# Tuning a minibinder against a Clostridiales recombinase

The binder covers a largely hydrophobic surface on a recombinase from a Clostridiales bacterium, possibly a single domain of that protein. The surface takes in the faces of several helices, the loops around them and a small sheet with an exposed edge.

Target: MGQFSPAISVNYTPAFTTVLADCELIRQTLCDTKALYAEMQQEQDEMAVVSELMQAHIKKNASVAQSQEAYAQEAERIEKRYNAALEHYTALETEKEKRMRKSKEIGAFITTLKKQPLTVPEWNERLWITLLDTATVQRDGKIVFRFKSGVDIIA

Starting binder: SPGDVEFDMEDFFLGDPEALSPEQKEARRKTLAALPEVARKRLAIPLLSENFGDISPNELASVLNAR

Predicted structure:
Amino acid sequence: MGQFSPAISVNYTPAFTTVLADCELIRQTLCDTKALYAEMQQEQDEMAVVSELMQAHIKKNASVAQSQEAYAQEAERIEKRYNAALEHYTALETEKEKRMRKSKEIGAFITTLKKQPLTVPEWNERLWITLLDTATVQRDGKIVFRFKSGVDIIA
Amino acid sequence: SPGDVEFDMEDFFLGDPEALSPEQKEARRKTLAALPEVARKRLAIPLLSENFGDISPNELASVLNAR
């Protein structure tokens, strides 16, 4: 295993508290399901309304003379409305499950980070090696840190 | 670019700093001094992007900027 520079033994704990809070904010924001539950309720209510409309439409055809073409056109319109609501409900349920799974994964990652002894020099170097690709010291004094993810941070 | 000193970060930490030229040693010293500021910036973005490839860095930045 290679040698670790003493200069990187500086304690990064305060910076990692900020990083952990930012990770938690990202988890809460990207994985929030409250709006999805509200939209799912809206689609359930729509499906219930449309079901009542179809029942009324069927009853009307049984007791009132009308064009079978007009009846079929209205039935198709009602059916399309129901299917659109069902399709959207199903997509919302899929998205909700995706967010819940992602929330657990990010939460587990945050817990793992909290347990790391990041203040020891060897561990700090391993963190940086894991995340960083290159560092470029430019003539103007700026330093560009390119992360393996493709993200650049300029210091 | 002419005058730039670029480091592969694996070699930067695991390599022998005594093998570097004086220009490279000075650049290495500046790079080491900058790491605490990098840690204070939005390190959560690259950290999550590296470990969760289906979350775009722009999406992460939007969350943090909205705060």

The binder pairs a short strand with that edge, and its three helices follow. All structures here are modelled, and every verdict on binding is a prediction from a computed interface score, not a measurement. Changed residues always belong to the binder, and the residues they touch belong to the target.

## Trial 1: Thr31 to Phe and Leu48 to Ile

Both sit in the binder's second helix, Thr31 against target Phe145 and Leu48 against Cys23, Ile26 and Phe109. The pair is expected to hurt. Phe31 adds Leu132 and Ala135, but Ile48 loses Ile26, and binder Val38 slips off target Phe147 and Ile153. Either the bulky ring or the differently branched Ile could disturb the fit.

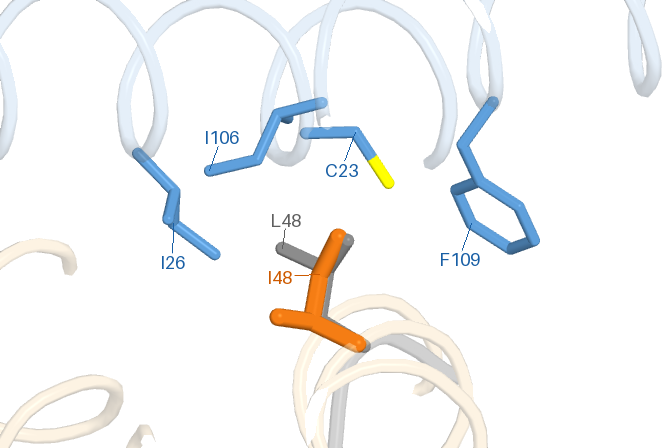
Leu48 to Ile near target Cys23, Ile26 and Phe109, with the old side chain gray, the new one orange and target residues blue. Throughout, dashed lines are the polar contacts of just the one model drawn; a bond that most other predictions lack is treated as absent in the text.

## Trial 2: Ala34 to Ile and Pro36 to Leu

In the same helix, Ala34 touches target Phe145 and Pro36 rests on Tyr12. This variant underperforms badly in silico. Both contacts survive and Ile34 adds Ile143, yet binder Phe13 and Leu32 lose target Ile8. Crowding at 34 or losing proline's backbone constraint might shift the helix.

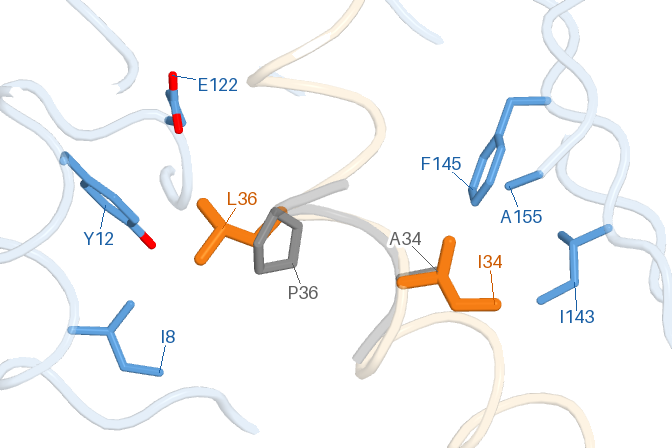
Ala34 to Ile and Pro36 to Leu, with target Tyr12, Ile143 and Phe145.

## Trial 3: Met9 to Leu and Ile45 to Ala

Met9, in the first helix, lies along target Leu132 to Ala135 and makes a backbone hydrogen bond with Asp133. Ile45, in the second, touches Val151. The predicted effect is strongly negative. Leu9 loses the hydrogen bond and Ala45 hardly reaches Val151, so looser strand pairing, lost packing or both may be responsible.

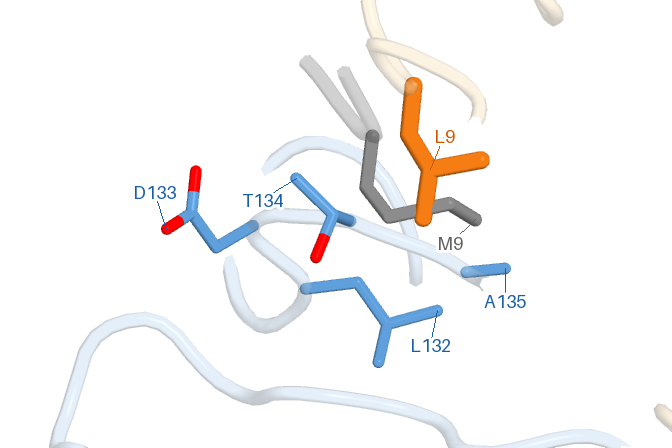
Met9 to Leu beside target Leu132, Asp133, Thr134 and Ala135.

## Trial 4: Glu50 to Leu

Late in the second helix, Glu50 touches target Lys148 and hydrogen bonds to the Ser149 backbone. The score hardly moves. Leu50 gives up both and only grazes Thr130, suggesting that these polar contacts contribute little.

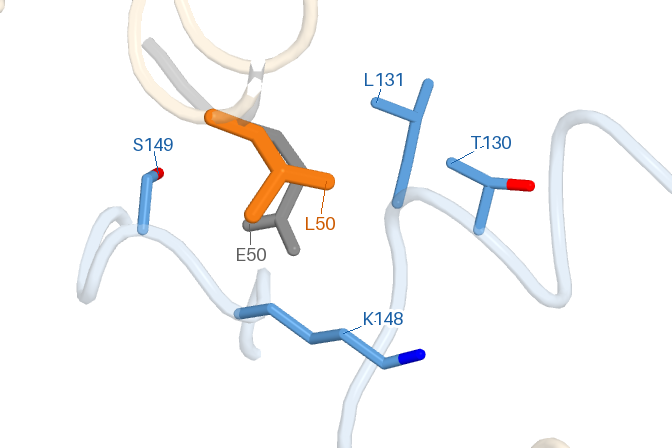
Glu50 to Leu near target Thr130, Lys148 and Ser149.

## Trial 5: Glu59 to Asp

Glu59, in the third helix, leans on target Leu30. Predicted binding is about the same. The shorter Asp keeps the charge but scarcely reaches Leu30, so that contact is probably minor.

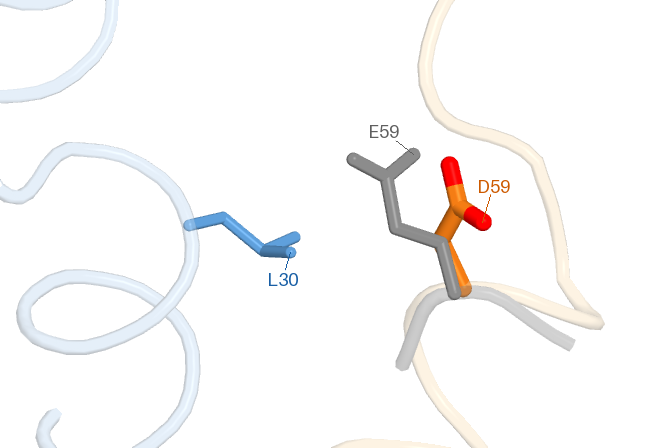
Glu59 to Asp beside target Leu30.

## Trial 6: Asn51 to His

Asn51 ends the second helix against target Phe109. The His variant is superior by the score and becomes the running best. His51 keeps the same partner, and its ring may suit an aromatic neighbour better than an amide does. The pose also adjusts, bringing binder Ala39 onto target Pro14 and Trp123 and taking binder Leu43 off target Trp128 and Phe147, so the benefit need not be local.

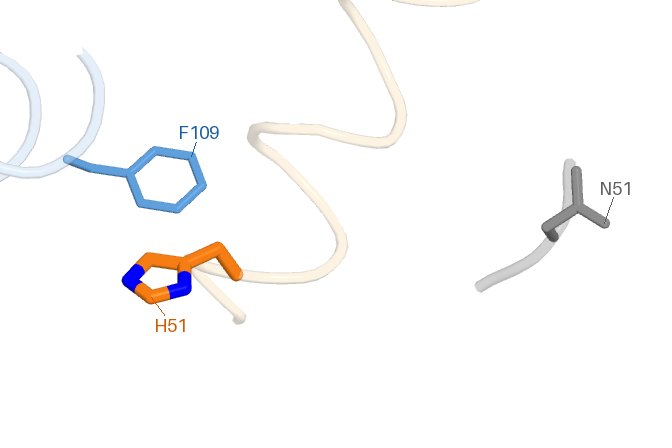
Asn51 to His beside target Phe109, with the old binder laid onto the new pose.

## Trial 7: Ala39 to Phe

Midway along the second helix, Ala39 now nestles against target Pro14, Trp123 and Trp128. The variant is expected to be a weaker binder than the running best. Phe39 keeps the tryptophans and trades Pro14 for Tyr12, while binder Arg42 loses target Trp123. The space probably suits a methyl group better than a ring.

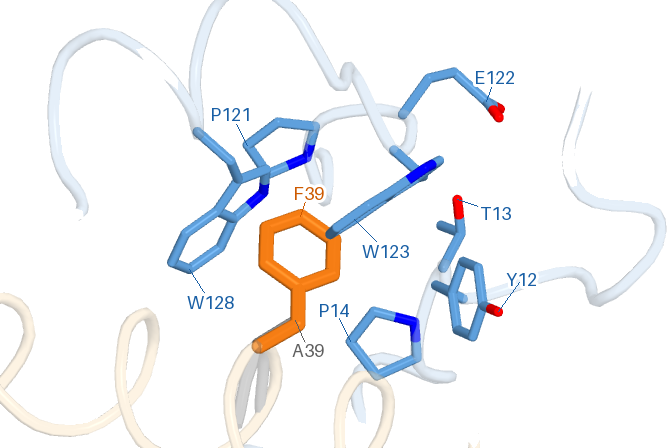
Ala39 to Phe among target Tyr12, Pro14, Trp123 and Trp128.

## Trial 8: Val5 to Thr and Asp8 to Leu

In the binder's strand, Val5 pairs through its backbone with target Val137, and Asp8 just brushes Asp133. Together the changes have a negative predicted effect. Thr5 preserves the pairing, and Leu8 only skims Asp133 and Thr134. These contacts do not explain the drop, though binder Ala39 and Arg40 lose some packing farther away.

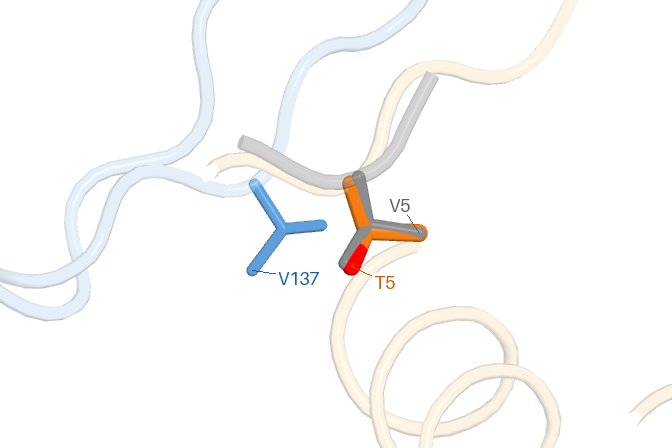
Val5 to Thr beside target Val137, with the old binder laid onto the new pose.

## Trial 9: Leu43 to Glu and Leu60 to Ala

Leu43, in the second helix, touches target Val19 and Val120, while Leu60, in the third, rests on Ile26. This pair outperforms the running best in silico and takes its place, with His51 retained. Glu43 keeps both valines, adds Pro121 and Trp123, and hydrogen bonds to Trp123. Ala60 still touches Ile26. A side chain that both packs and accepts a hydrogen bond plausibly suits this loop, but neither change is tested alone.

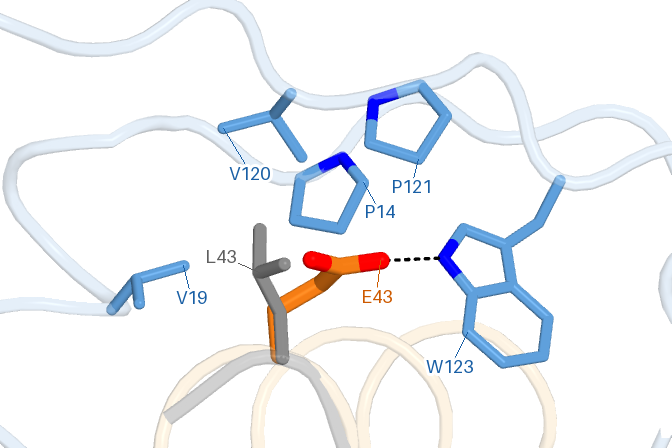
Leu43 to Glu with target Val19, Val120, Pro121 and Trp123.

## Trial 10: Ala44 to Leu

Ala44, in the second helix, faces target Asp22. This change is expected to hurt a great deal. Leu44 touches Cys23 instead, and binder Phe13, Leu32 and Leu35 lose contacts with target Ile8 or Val10. The larger side chain likely wedges the helices apart and shifts the binder.

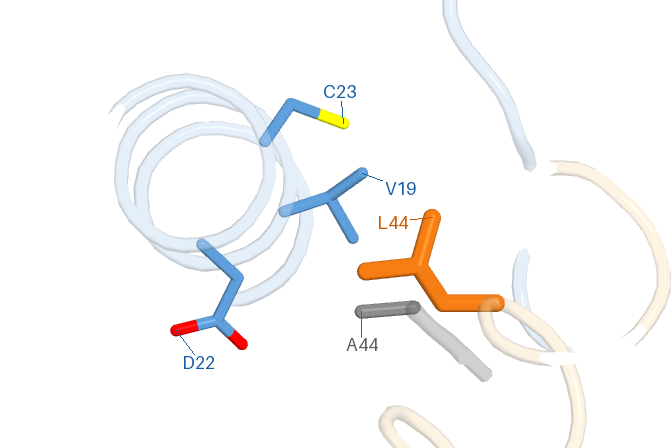
Ala44 to Leu near target Val19, Asp22 and Cys23.

## Trial 11: Arg42 to Phe

Arg42, also in the second helix, lies against target Trp123, Phe147 and Ile153. The variant is level with the running best by the score. Phe42 keeps those partners and adds Leu131. Arginine's long stem may already supply the useful packing.

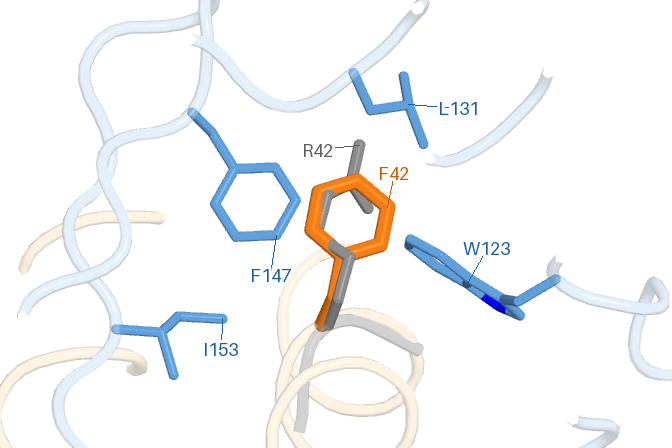
Arg42 to Phe among target Trp123, Leu131, Phe147 and Ile153.

## Trial 12: Glu59 to Lys

Glu59 still rests on target Leu30, and this time its charge is reversed. The predicted effect is negligible. Lys59 keeps the contact, and together with the Asp result this suggests that neither charge nor length matters much here.

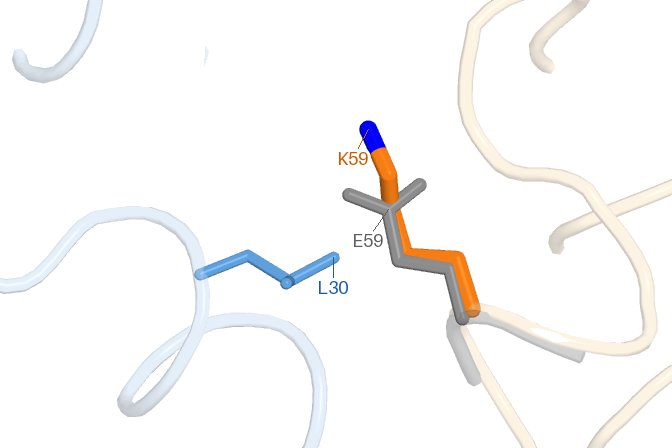
Glu59 to Lys beside target Leu30.

## Trial 13: Thr31 to Ile and Arg42 to Phe

Thr31 touches target Phe145, and Arg42 touches Trp123, Phe147 and Ile153. In silico, the pair performs about as well as the running best. Ile31 adds Ala135 and Val137, and Phe42 again adds Leu131. Since Phe42 alone is neutral, Ile31 appears tolerated, with no return on its extra packing.

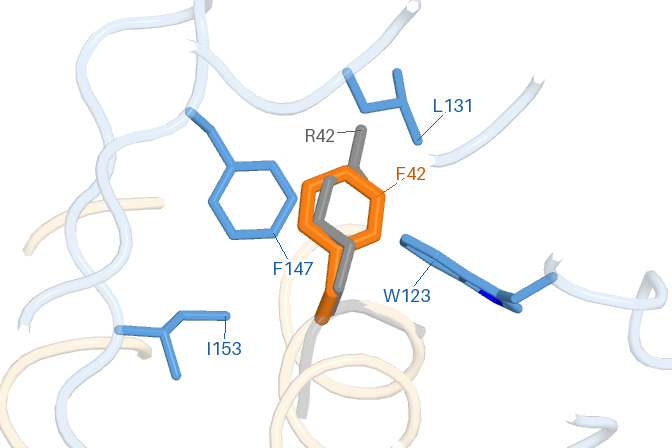
Arg42 to Phe with target Trp123, Leu131, Phe147 and Ile153.

## Trial 14: Arg40 to Ala

From the second helix, Arg40 covers target Thr18, Val19 and Asp22, forming a salt bridge with the last. The change is expected neither to help nor to hurt. Ala40 keeps only Thr18. The bridge may be worth little because water competes for both charges.

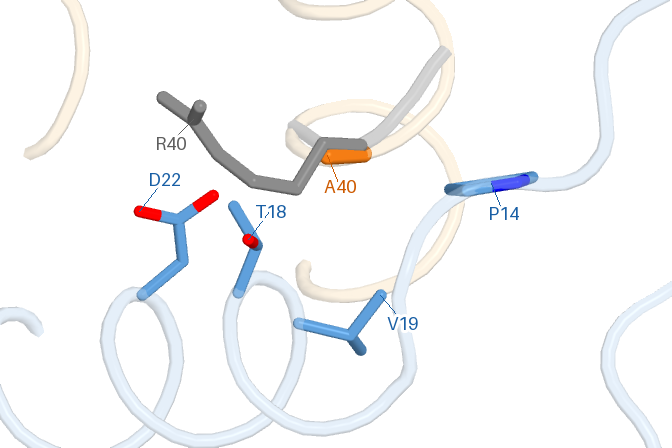
Arg40 to Ala near target Thr18, Val19 and Asp22.

## Trial 15: Gly15 to Ser

Gly15, in the loop after the first helix, has no consistent target contact. Expected binding holds steady. Ser15 only grazes Phe4, presumably too lightly to matter.

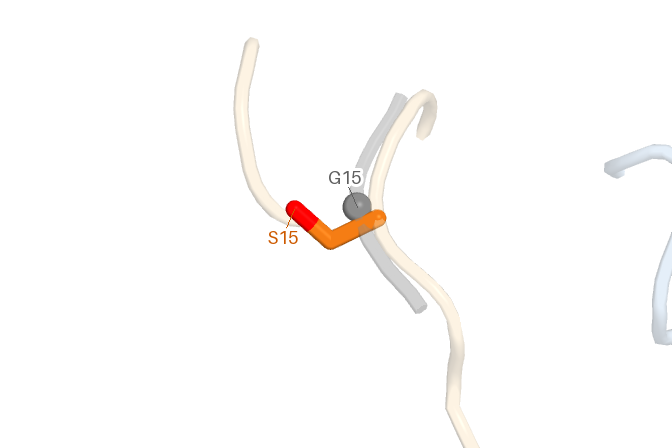
Gly15 to Ser, with no target residue close enough to be drawn.

## Trial 16: Arg28 to Tyr

Arg28, early in the second helix, makes no lasting contact with the target. The score is essentially unchanged. Tyr28 finds no steady partner either, which fits a position outside the interface.

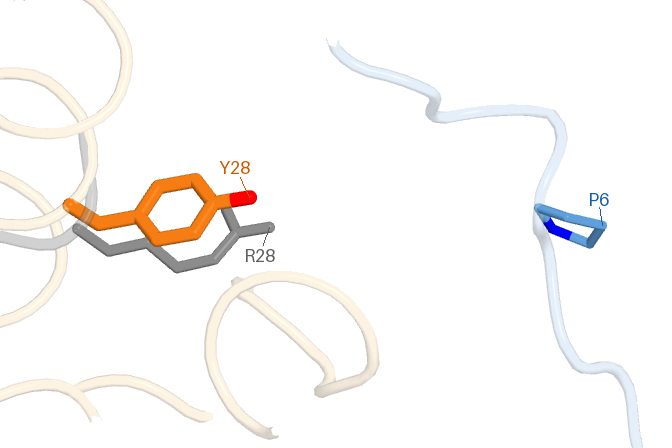
Arg28 to Tyr near target Pro6.

## What this target wants from a binder

The best design comes from trial 9 and carries Asn51 to His, Leu43 to Glu and Leu60 to Ala. It is expected to be a much stronger binder than the starting design, and its modelled interface is a confident prediction.

Final binder: SPGDVEFDMEDFFLGDPEALSPEQKEARRKTLAALPEVARKREAIPLLSEHFGDISPNEAASVLNAR

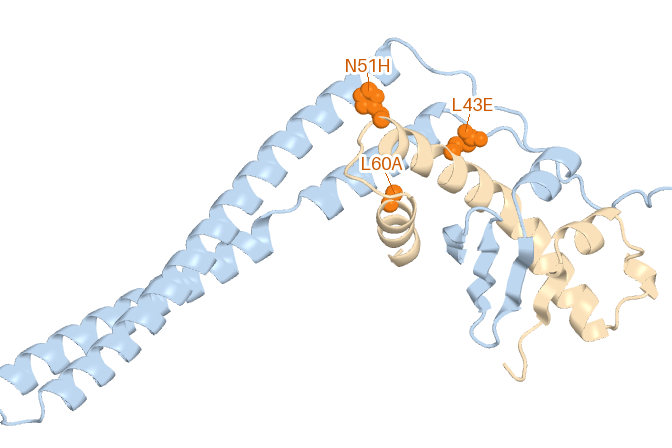
The whole final complex, with the target pale blue, the binder pale orange and the changed side chains as orange spheres.

The predictions favor keeping backbone pairing from binder Val5, Phe7 and Met9 to the target's sheet edge. Hydrophobic side chains carry much of the remaining modelled interface, though most are not varied here. Binder Phe13, Leu35 and Val38 cover target Trp128, while binder Leu48, Phe52 and Val63 cover the helical face bearing target Ile26 and Phe109.

They also favor His at binder position 51 against target Phe109, and Glu at 43 beside target Trp123 in combination with Ala at 60. Binder positions 39 and 44 do best small, and 42 accepts either Arg or Phe. Positions 15, 28, 40, 50 and 59 tolerate the replacements tried.

Above all, the predictions argue against adding bulk where the second helix already sits close to the target. They also favor keeping binder Met9 with Ile45, Ala34 with Pro36, Val5 with Asp8, and Leu48, although paired changes leave their individual roles unresolved.